Q: The target is a bacterial DinB-like domain-containing protein, with this sequence: MKTRVNFLRELLIQAYEGSRWHSFKAAIKGLTPDEALWRPPGGYRGFRWADGSILRIIFHLGADKIVQIATAFGEGAIDWTAMEHRFKAMGGDLEAALQIAQEGHEAALDALAPLSDDDLGVERPYWGGGRMSTGDLFLMLAEHDFYHAGQIQYIRGLYAAQKEASA

The starting binder is this nanobody, numbered sequentially along its chain: QVQLQESGGGLVQAGGSLRLSCAGSGRMSEIRVFAWFRQAPGKEREFVSSISLTIALLVYRDSVKGRFTIARDNAANAVYLQMNSLKPEDTAVYYCAAFPRSDNPDYWGQGTQVTVSS

This is the structural model for those sequences.
């Protein structure tokens, strides 16, 4: 049966593009290259993949799915270093990041498509050396989209306020 | 509408090899994933391998990793399963399946018998 698989599939879709207010696609509606590159004042201290810009968040959102799916379902040949090199080779711009985001979303959907509810209990390799259930993996990928959509929306609010103050 | 036709099954001795083929026709642009499943007598159908048509993601059931290889031929709208080092427990009817991009139902072939003798 596929009742739980179908729910996870719908959740992935909602998080990426289906939710009119909370999805990744909603968060980036009308986003320009200049806004994507903007960094909030005060600098950034945090994850190595980030620099404070929306551009790096979009790249990370797509690349994380590709790396996680390759680790859990594939042979693990695609890692973070490979994704950084690929992003740079593609031009390292908003168009490249959006393409990687789309590919990450498709990778998650493609990995889920042939599964049944019984497969969701199967433990799989997880980035960082651990293991997790197949169901938890897909749940995490969906929640990750909502999480970053929130960050993007917040940065866009800061960008808009900064532009208004500079006018 | 997508139609799937399997071929390449048969009888082989343990340790032998077979290559299954799945030819697809119809609205193939709707398909995101091809997969192979198998069903032994008295058992439930089980996943064997899949290939994404969107990205080059290959997935294998643990018990066939290193022995089976899934590949596609884009020009022929075909998917292959190369089965090496076959074991008696690989004996089953093998089914090709196609999973659409939309909410449309999955498509299934009629199956091809693989029998591995000791």
């Amino acid at each position: 049966m596929k009742t739980r698989v179908n729910f996870l599939r719908e959740l992935l879709i909602q998080a990426y593009e289906g939710s009119r207010w909370h999805s990744f696609k909603a968060a980036i509606k009308g986003l320009t290259p200049d806004e994507a590159l903007w960094r909030p004042p005060g600098g950034y201290r945090g994850f190595r993949w980030a620099d404070g810009s929306i551009l790096r968040i979009i790249f990370h959102l797509g690349a994380d799915k590709i790396v996680q799916i390759a680790t859990a379902f594939g042979e693990g040949a695609i890692d973070w270093t490979a994704m950084e090199h690929r992003f740079k080779a593609m031009g390292g711009d908003l168009e490249a990041a959006l393409q990687i985001a789309q590919e990450g979303h498709e990778a998650a959907l493609d990995a889920l498509a042939p599964l049944s509810d019984d497969d969701l209990g199967v433990e799989r390799p997880y980035w960082g050396g651990g293991r997790m259930s197949t169901g938890d993996l897909f749940l995490m990928l969906a929640e990750h989209d909502f999480y970053h959509a929130g960050q993007i929306q917040y940065i866009r609010g800061l960008y808009a306020a900064q532009k208004e103050a500079s006018a | 509408q997508v139609q799937l036709q399997e071929s390449g099954g048969g009888l082989v001795q343990a340790g032998g090899s077979l290559r299954l083929s799945c030819a697809g026709s119809g609205r193939m642009s709707e398909i995101r994933v091809f997969a192979w499943f198998r069903q032994a007598p008295g058992k439930e159908r089980e996943f064997v391998s899949s290939i994404s048509l969107t990205i080059a993601l290959l997935v294998y059931r643990d018990s066939v990793k290193g022995r089976f290889t899934i590949a596609r031929d884009n020009a022929a709208n075909a998917v292959y399963l190369q089965m090496n080092s076959l074991k008696p427990e690989d004996t089953a009817v093998y089914y090709c399946a196609a999973f659409p991009r939309s909410d449309n139902p999955d498509y299934w072939g009629q199956g091809t018998q693989v029998t591995v003798s000791s």

A: All structures and binding outcomes here come from computation, not from measurement.

Q: What happens when the binder changes arginine 32 to leucine, arginine 101 to glutamate and serine 102 to tyrosine?

A: Predicted affinity decreases sharply, and the variant has no reliable binding position. In CDR1, Arg32 forms salt bridges with the target's Glu106 and Asp110, which leucine cannot do. In CDR3, Glu101 would bring negative charge near that acidic patch, while Ser102 has no stable contact to lose. The starting design remains the template.

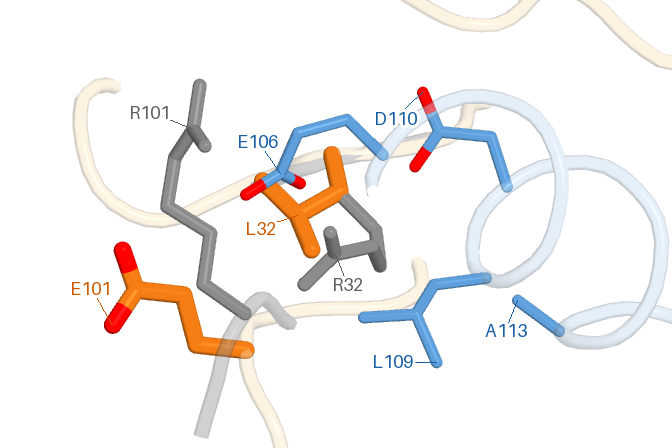
Arginine 32 to leucine and arginine 101 to glutamate, overlaid on the earlier pose near target Glu106 and Asp110, with old side chains gray, new ones orange and target residues blue. In every panel, a dashed line is a polar contact in that particular model; the text goes by what most predictions agree on, which may be fewer bonds.

Q: What about threonine 54 to lysine, valine 59 to tyrosine and aspartate 106 to tryptophan?

A: These are predicted to weaken binding greatly, leaving no dependable pose. In CDR2, Thr54 hydrogen-bonds to the target's Asp110 and Val59 rests against its Phe73. The binder's Asp106, in CDR3, pairs with target Lys2. Larger side chains may crowd these sites, and tryptophan cannot keep the charge pair.

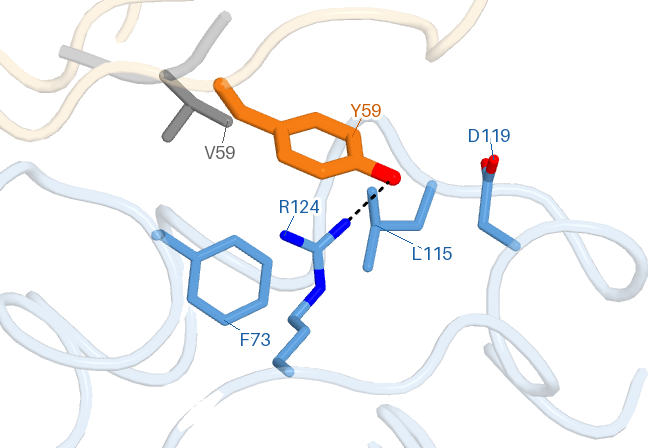
Valine 59 to tyrosine, with target Phe73, Leu115, Asp119 and Arg124.

Q: And aspartate 103 to serine, in CDR3?

A: Predicted affinity increases substantially, and this variant becomes the template. Asp103 forms a salt bridge with the target's Arg9, which serine only grazes. Elsewhere, the binder's Val33 gains packing against target Ala113. The contacts do not fully explain the gain, though shedding a negative charge may suit a largely acidic surface.

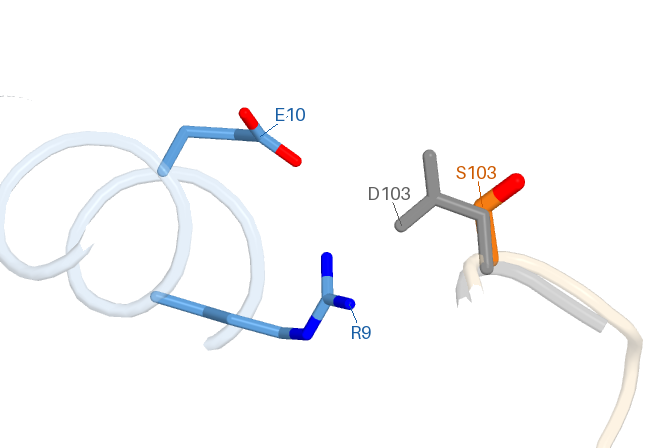
Aspartate 103 to serine, beside target Arg9 and Glu10.

Q: How does the template take threonine 54 to leucine, valine 59 to threonine and phenylalanine 99 to leucine?

A: The variant is much less likely to bind, by the model, and its placement is uncertain. Leu54 lacks the hydroxyl of threonine, Thr59 puts a polar group by the target's Phe73, and Leu99 removes the CDR3 ring that covers target Ala113 and Pro114. Any of these could be responsible.

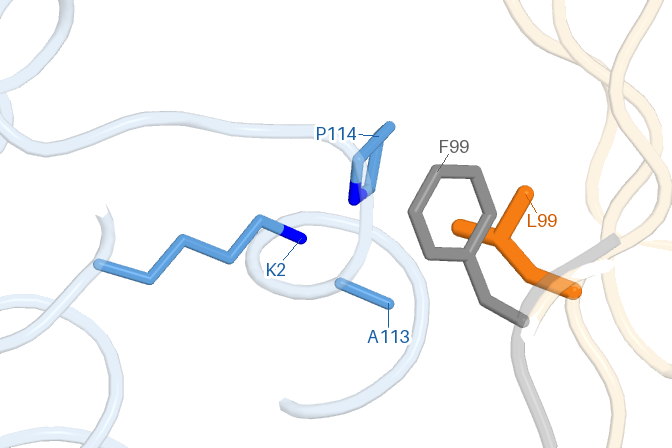
Phenylalanine 99 to leucine, with target Lys2, Ala113 and Pro114.

Q: What does arginine 101 to serine do alone?

A: It is predicted to be very harmful in this template. Arg101 only brushes the target's Glu106, and serine finds no lasting partner. The binder's Arg32 shifts its packing from target Leu109 to Glu106, and Val33 loses target Ala113. The cost may lie in those neighbouring shifts or in the lost positive charge.

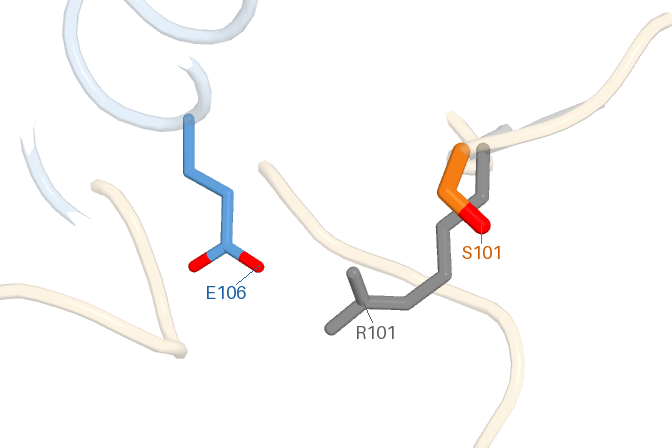
Arginine 101 to serine, near target Glu106.

Q: Suppose the changes are threonine 54 to alanine, leucine 57 to glutamate and serine 102 to glutamate?

A: Predicted affinity falls steeply, with no trustworthy pose. Leu57, in CDR2, lies against the target's Ile69 and Ala111, a nonpolar spot ill suited to a charge. Glu102 adds another acid, and Ala54 removes a side chain that touches target Glu106 and Asp110. Their effects cannot be separated here.

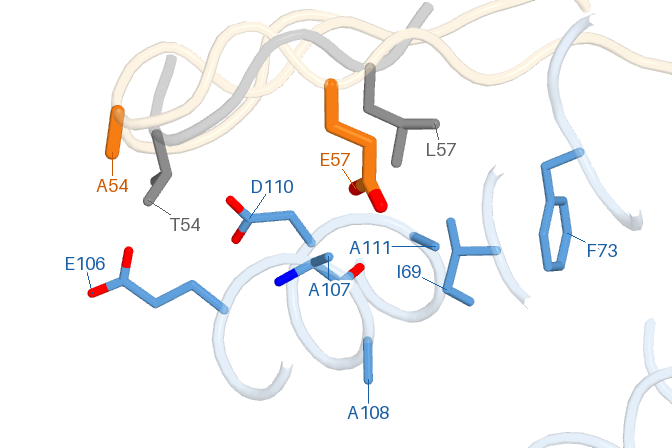
Leucine 57 to glutamate and threonine 54 to alanine, with target Ile69, Phe73, Glu106, Asp110 and Ala111.

Q: What about threonine 54 to methionine, phenylalanine 99 to proline and serine 103 to arginine?

A: Together they are predicted to weaken binding severely, and the model cannot place the variant with confidence. Methionine may be too long beside the target's Glu106 and Asp110. Proline removes the ring over target Pro114 and constrains CDR3, while Arg103 could repel target Arg9.

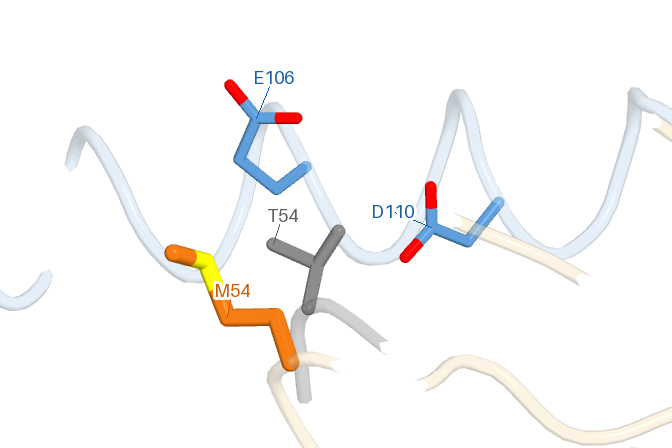
Threonine 54 to methionine, overlaid on the earlier pose beside target Glu106 and Asp110.

Q: And serine 102 to arginine by itself?

A: Predicted affinity decreases, so the template is unchanged. Ser102 has no consistent contact, and arginine merely skims the target's Arg9. In this setting, the new positive charge seems to approach a like charge without finding an acidic partner.

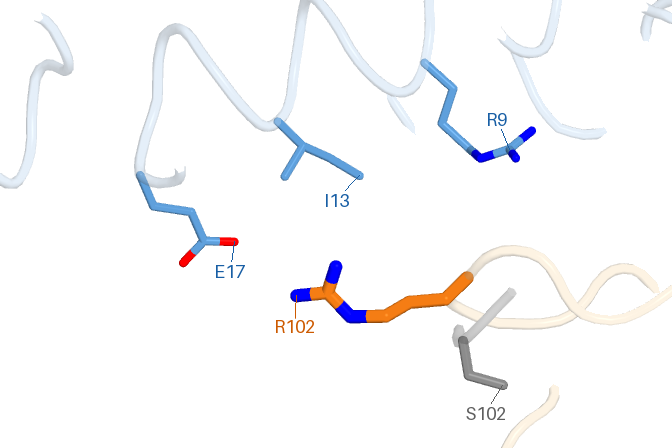
Serine 102 to arginine, with target Arg9, Ile13 and Glu17.

Q: What comes of combining threonine 54 to alanine, arginine 101 to serine and serine 102 to arginine?

A: The combination is predicted to strengthen binding greatly, and it becomes the template. Ala54 keeps threonine's packing on the target's Glu106, adds Ala107 and hydrogen-bonds to Asp110 through its backbone. Ser101 now hydrogen-bonds to Asp110 and touches target Leu109. Arg102 also meets Leu109, forms a salt bridge with target Glu17 and makes a backbone hydrogen bond with target Arg9.

Elsewhere, the binder's Ile55 gains target Ile66 and Arg32 moves its packing from Leu109 to Glu106, while binder Val33 and Phe47 lose target Ala113 and Pro114, respectively.

Each CDR3 change is predicted to be harmful alone, so the changes appear to depend on one another. Perhaps smaller residues at 54 and 101 let the loops settle where Arg102 can reach Glu17, but no single change can take the credit.

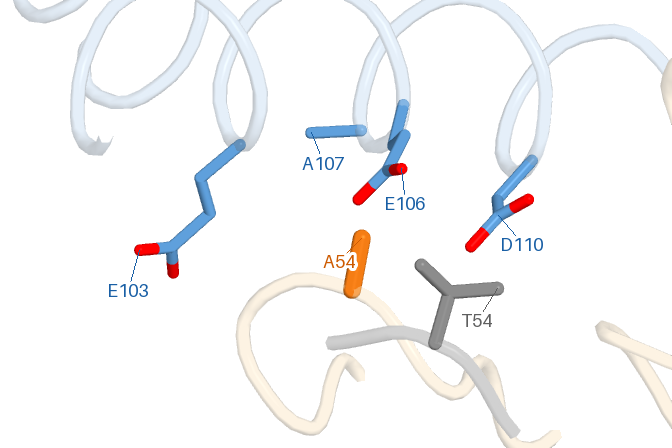
Threonine 54 to alanine, with target Glu103, Glu106, Ala107 and Asp110.

Q: What is the effect of arginine 32 to tyrosine?

A: The variant is far less likely to bind, by the model, which finds no convincing pose. Arg32 both packs against and forms salt bridges with the target's Glu106 and Asp110. Tyrosine offers bulk and a hydroxyl but no positive charge, which suggests that charge pairing matters here.

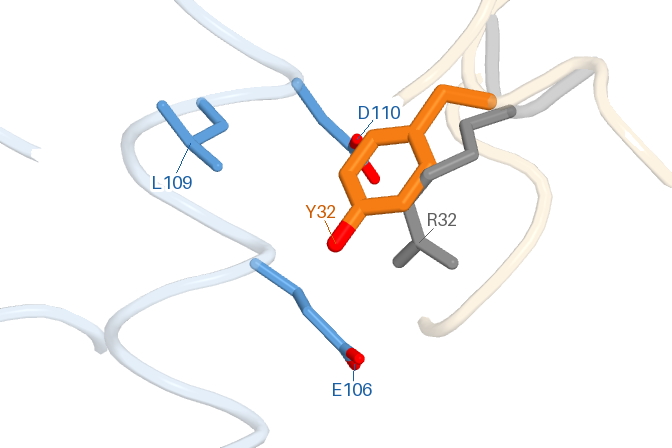
Arginine 32 to tyrosine, overlaid on the earlier pose with target Glu106, Leu109 and Asp110.

Q: How about leucine 58 to phenylalanine, phenylalanine 99 to glutamate and serine 101 to threonine?

A: This set is predicted to be highly harmful, and the pose becomes unreliable. Leu58, in CDR2, has only glancing contact with the target's Phe73 and Gly74. Glu99 would put a charge on the nonpolar target residues Ala113 and Pro114. Thr101 keeps a hydroxyl, but its extra methyl may fit poorly by target Leu109 and Asp110.

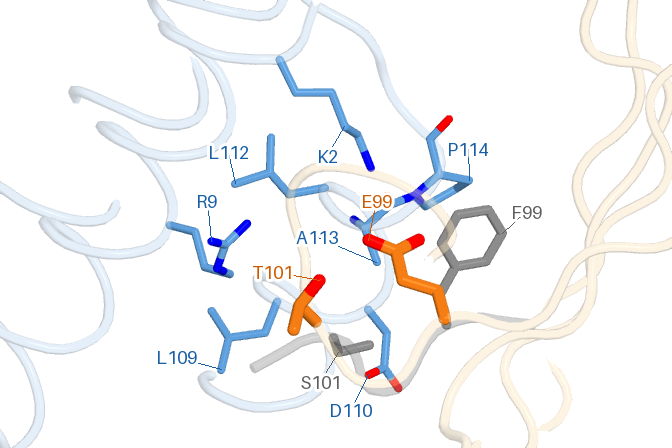
Phenylalanine 99 to glutamate and serine 101 to threonine, overlaid on the earlier pose with target Leu109, Asp110, Ala113 and Pro114.

Q: And serine 101 to proline?

A: A large decrease in affinity is predicted. Proline loses serine's packing on the target's Leu109 and its hydrogen bond to Asp110, as might be expected of a residue with no hydrogen-bond donor. The binder's Ala54 also loses target Ala107 and its backbone bond to Asp110, and Val33 leaves target Pro114. A new bond from binder Ser52 to Asp110 evidently does not compensate.

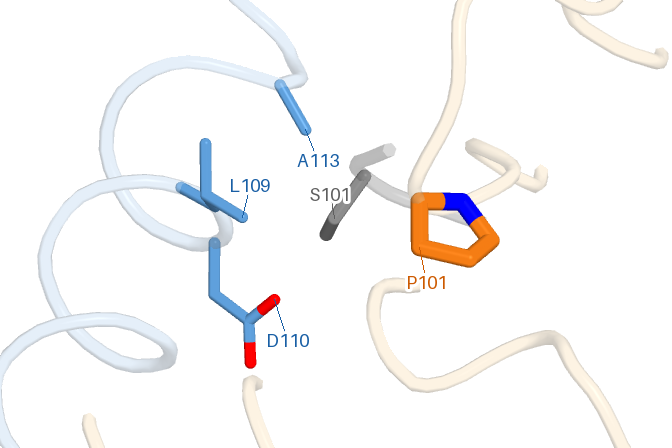
Serine 101 to proline, with target Leu109, Asp110 and Ala113.

Q: What follows from leucine 58 to phenylalanine, valine 59 to glycine and arginine 102 to lysine?

A: Binding is predicted to weaken markedly, with no well-defined complex. Glycine removes the side chain resting on the target's Phe73, and Phe58 adds bulk at the interface's edge. Lysine keeps the charge but may not match arginine's reach across target Leu109 to Glu17. Which change matters most is unresolved.

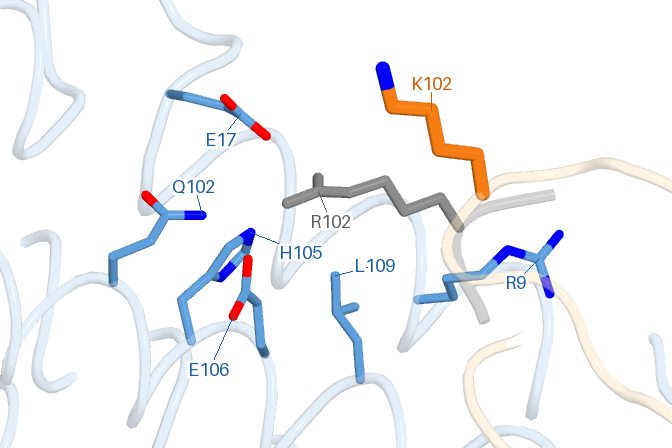
Arginine 102 to lysine, overlaid on the earlier pose with target Arg9, Glu17 and Leu109.

Q: What about phenylalanine 99 to tyrosine, serine 101 to threonine and aspartate 106 to leucine?

A: Predicted affinity drops heavily, and the binding position is in doubt. Leu106 cannot keep the binder's salt bridge with target Lys2. Tyr99 adds a hydroxyl near target Ala113 and Pro114, and Thr101 adds a methyl near target Asp110. Even modest additions may disturb the fit, though neither is tested alone.

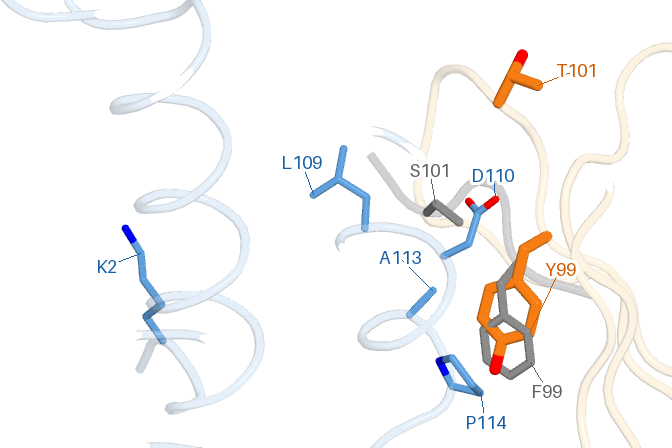
Phenylalanine 99 to tyrosine and serine 101 to threonine, with target Lys2, Leu109, Asp110, Ala113 and Pro114.

Q: How does isoleucine 55 to histidine fare, in CDR2?

A: It is predicted to be very harmful. Ile55 nestles among the target's Ile66, Ile78, Glu103 and Ala107. Histidine keeps only Glu103 of these, adding packing and a hydrogen bond with target Glu106. The binder shifts: its framework residues Phe37 and Phe47 meet target Pro114, Val33 leaves it, and Arg32 loses its packing on target Glu106 and Asp110. A polar bond seems a poor trade for the hydrophobic fit.

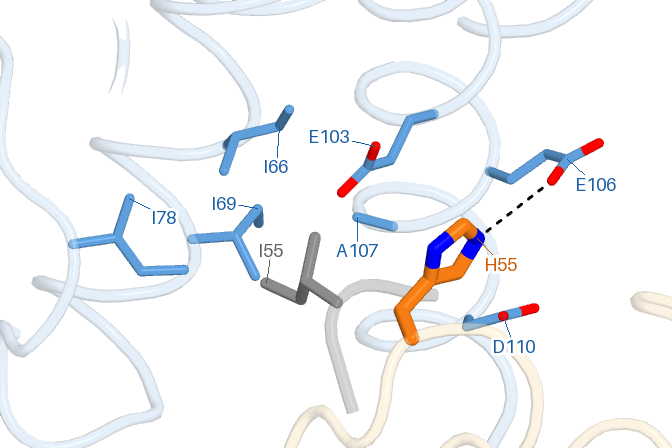
Isoleucine 55 to histidine, with target Ile66, Ile78, Glu103, Glu106 and Ala107.

Q: And leucine 58 to tryptophan?

A: By the model, this variant is much less likely to bind. Leucine grazes the target's Phe73 and Gly74, and tryptophan only Gly74. Binder Phe37 and Phe47 replace Val33 against target Pro114. The binder's Glu44 moves away from the like charge of target Asp118, but its Lys65 loses a salt bridge with target Glu75. The large ring may nudge the binder while gaining no packing of its own.

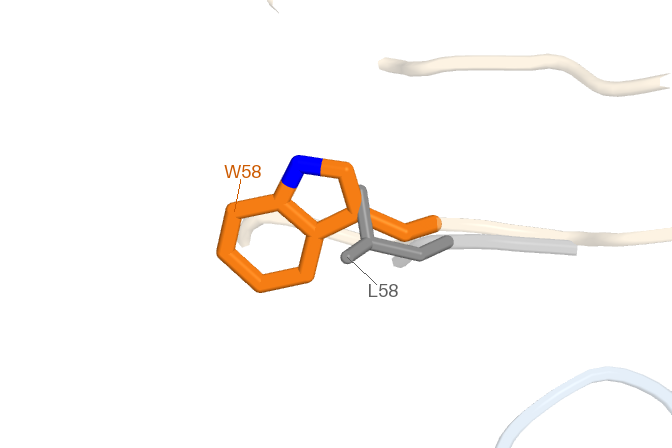
Leucine 58 to tryptophan, with no target residue near enough to be drawn.

Q: What happens with arginine 32 to lysine, alanine 54 to threonine and alanine 56 to glycine?

A: They are predicted to weaken binding greatly, and no credible pose emerges. Lysine may not bridge the target's Glu106 and Asp110 as arginine's broad tip does. Restoring Thr54 may crowd the present fit by target Ala107. Ala56 has no persistent target contact, but glycine could loosen CDR2.

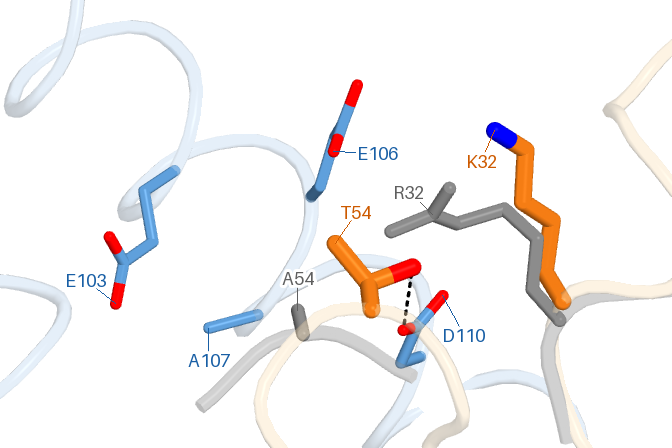
Alanine 54 to threonine and arginine 32 to lysine, with target Glu103, Glu106, Ala107 and Asp110.

Q: Which design is best overall?

A: It is the template carrying threonine 54 to alanine, arginine 101 to serine, serine 102 to arginine and aspartate 103 to serine. Its modelled interface is confident, and it is predicted to bind far better than the start.

Its sequence is: QVQLQESGGGLVQAGGSLRLSCAGSGRMSEIRVFAWFRQAPGKEREFVSSISLAIALLVYRDSVKGRFTIARDNAANAVYLQMNSLKPEDTAVYYCAAFPSRSNPDYWGQGTQVTVSS

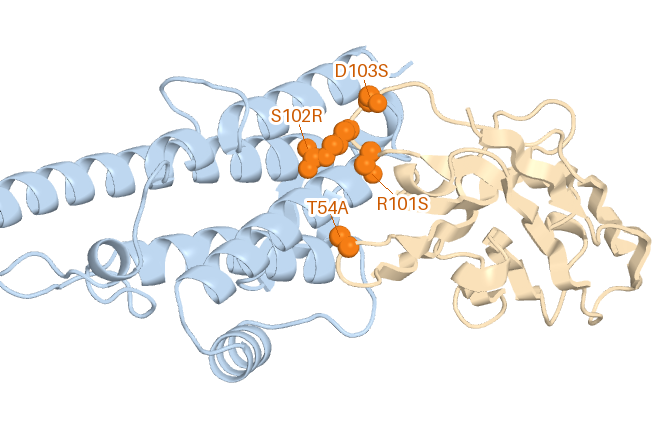
The whole final complex, with the target pale blue, the binder pale orange and side chains that differ from the start as orange spheres.

Q: What does this target want from a binder?

A: The predictions favor a close fit along the target helix bearing Glu106, Leu109 and Asp110. On the binder, that means arginine at 32 to pair with the acids and, as a set, a small alanine at 54, a hydrogen-bonding serine at 101 and arginine at 102 reaching target Glu17. Serine is favored over aspartate at 103, despite the lost salt bridge.

Around this centre, they favor nonpolar side chains: Ile55 against target Ile66 and Ile78, Leu57 and Val59 against target Phe73, and Val33 and Phe99 against target Pro114. The binder's Lys65 and Asp106 add salt bridges to target Glu75 and Lys2. Of these positions, only 55 is tested alone, so the others are less certain.

The predictions disfavor tyrosine at 32, histidine at 55, tryptophan at 58, proline at 101, and either Ser101 or Arg102 introduced alone. Bulk at 54 and new acidic side chains also look best avoided, although that evidence comes only from combined changes.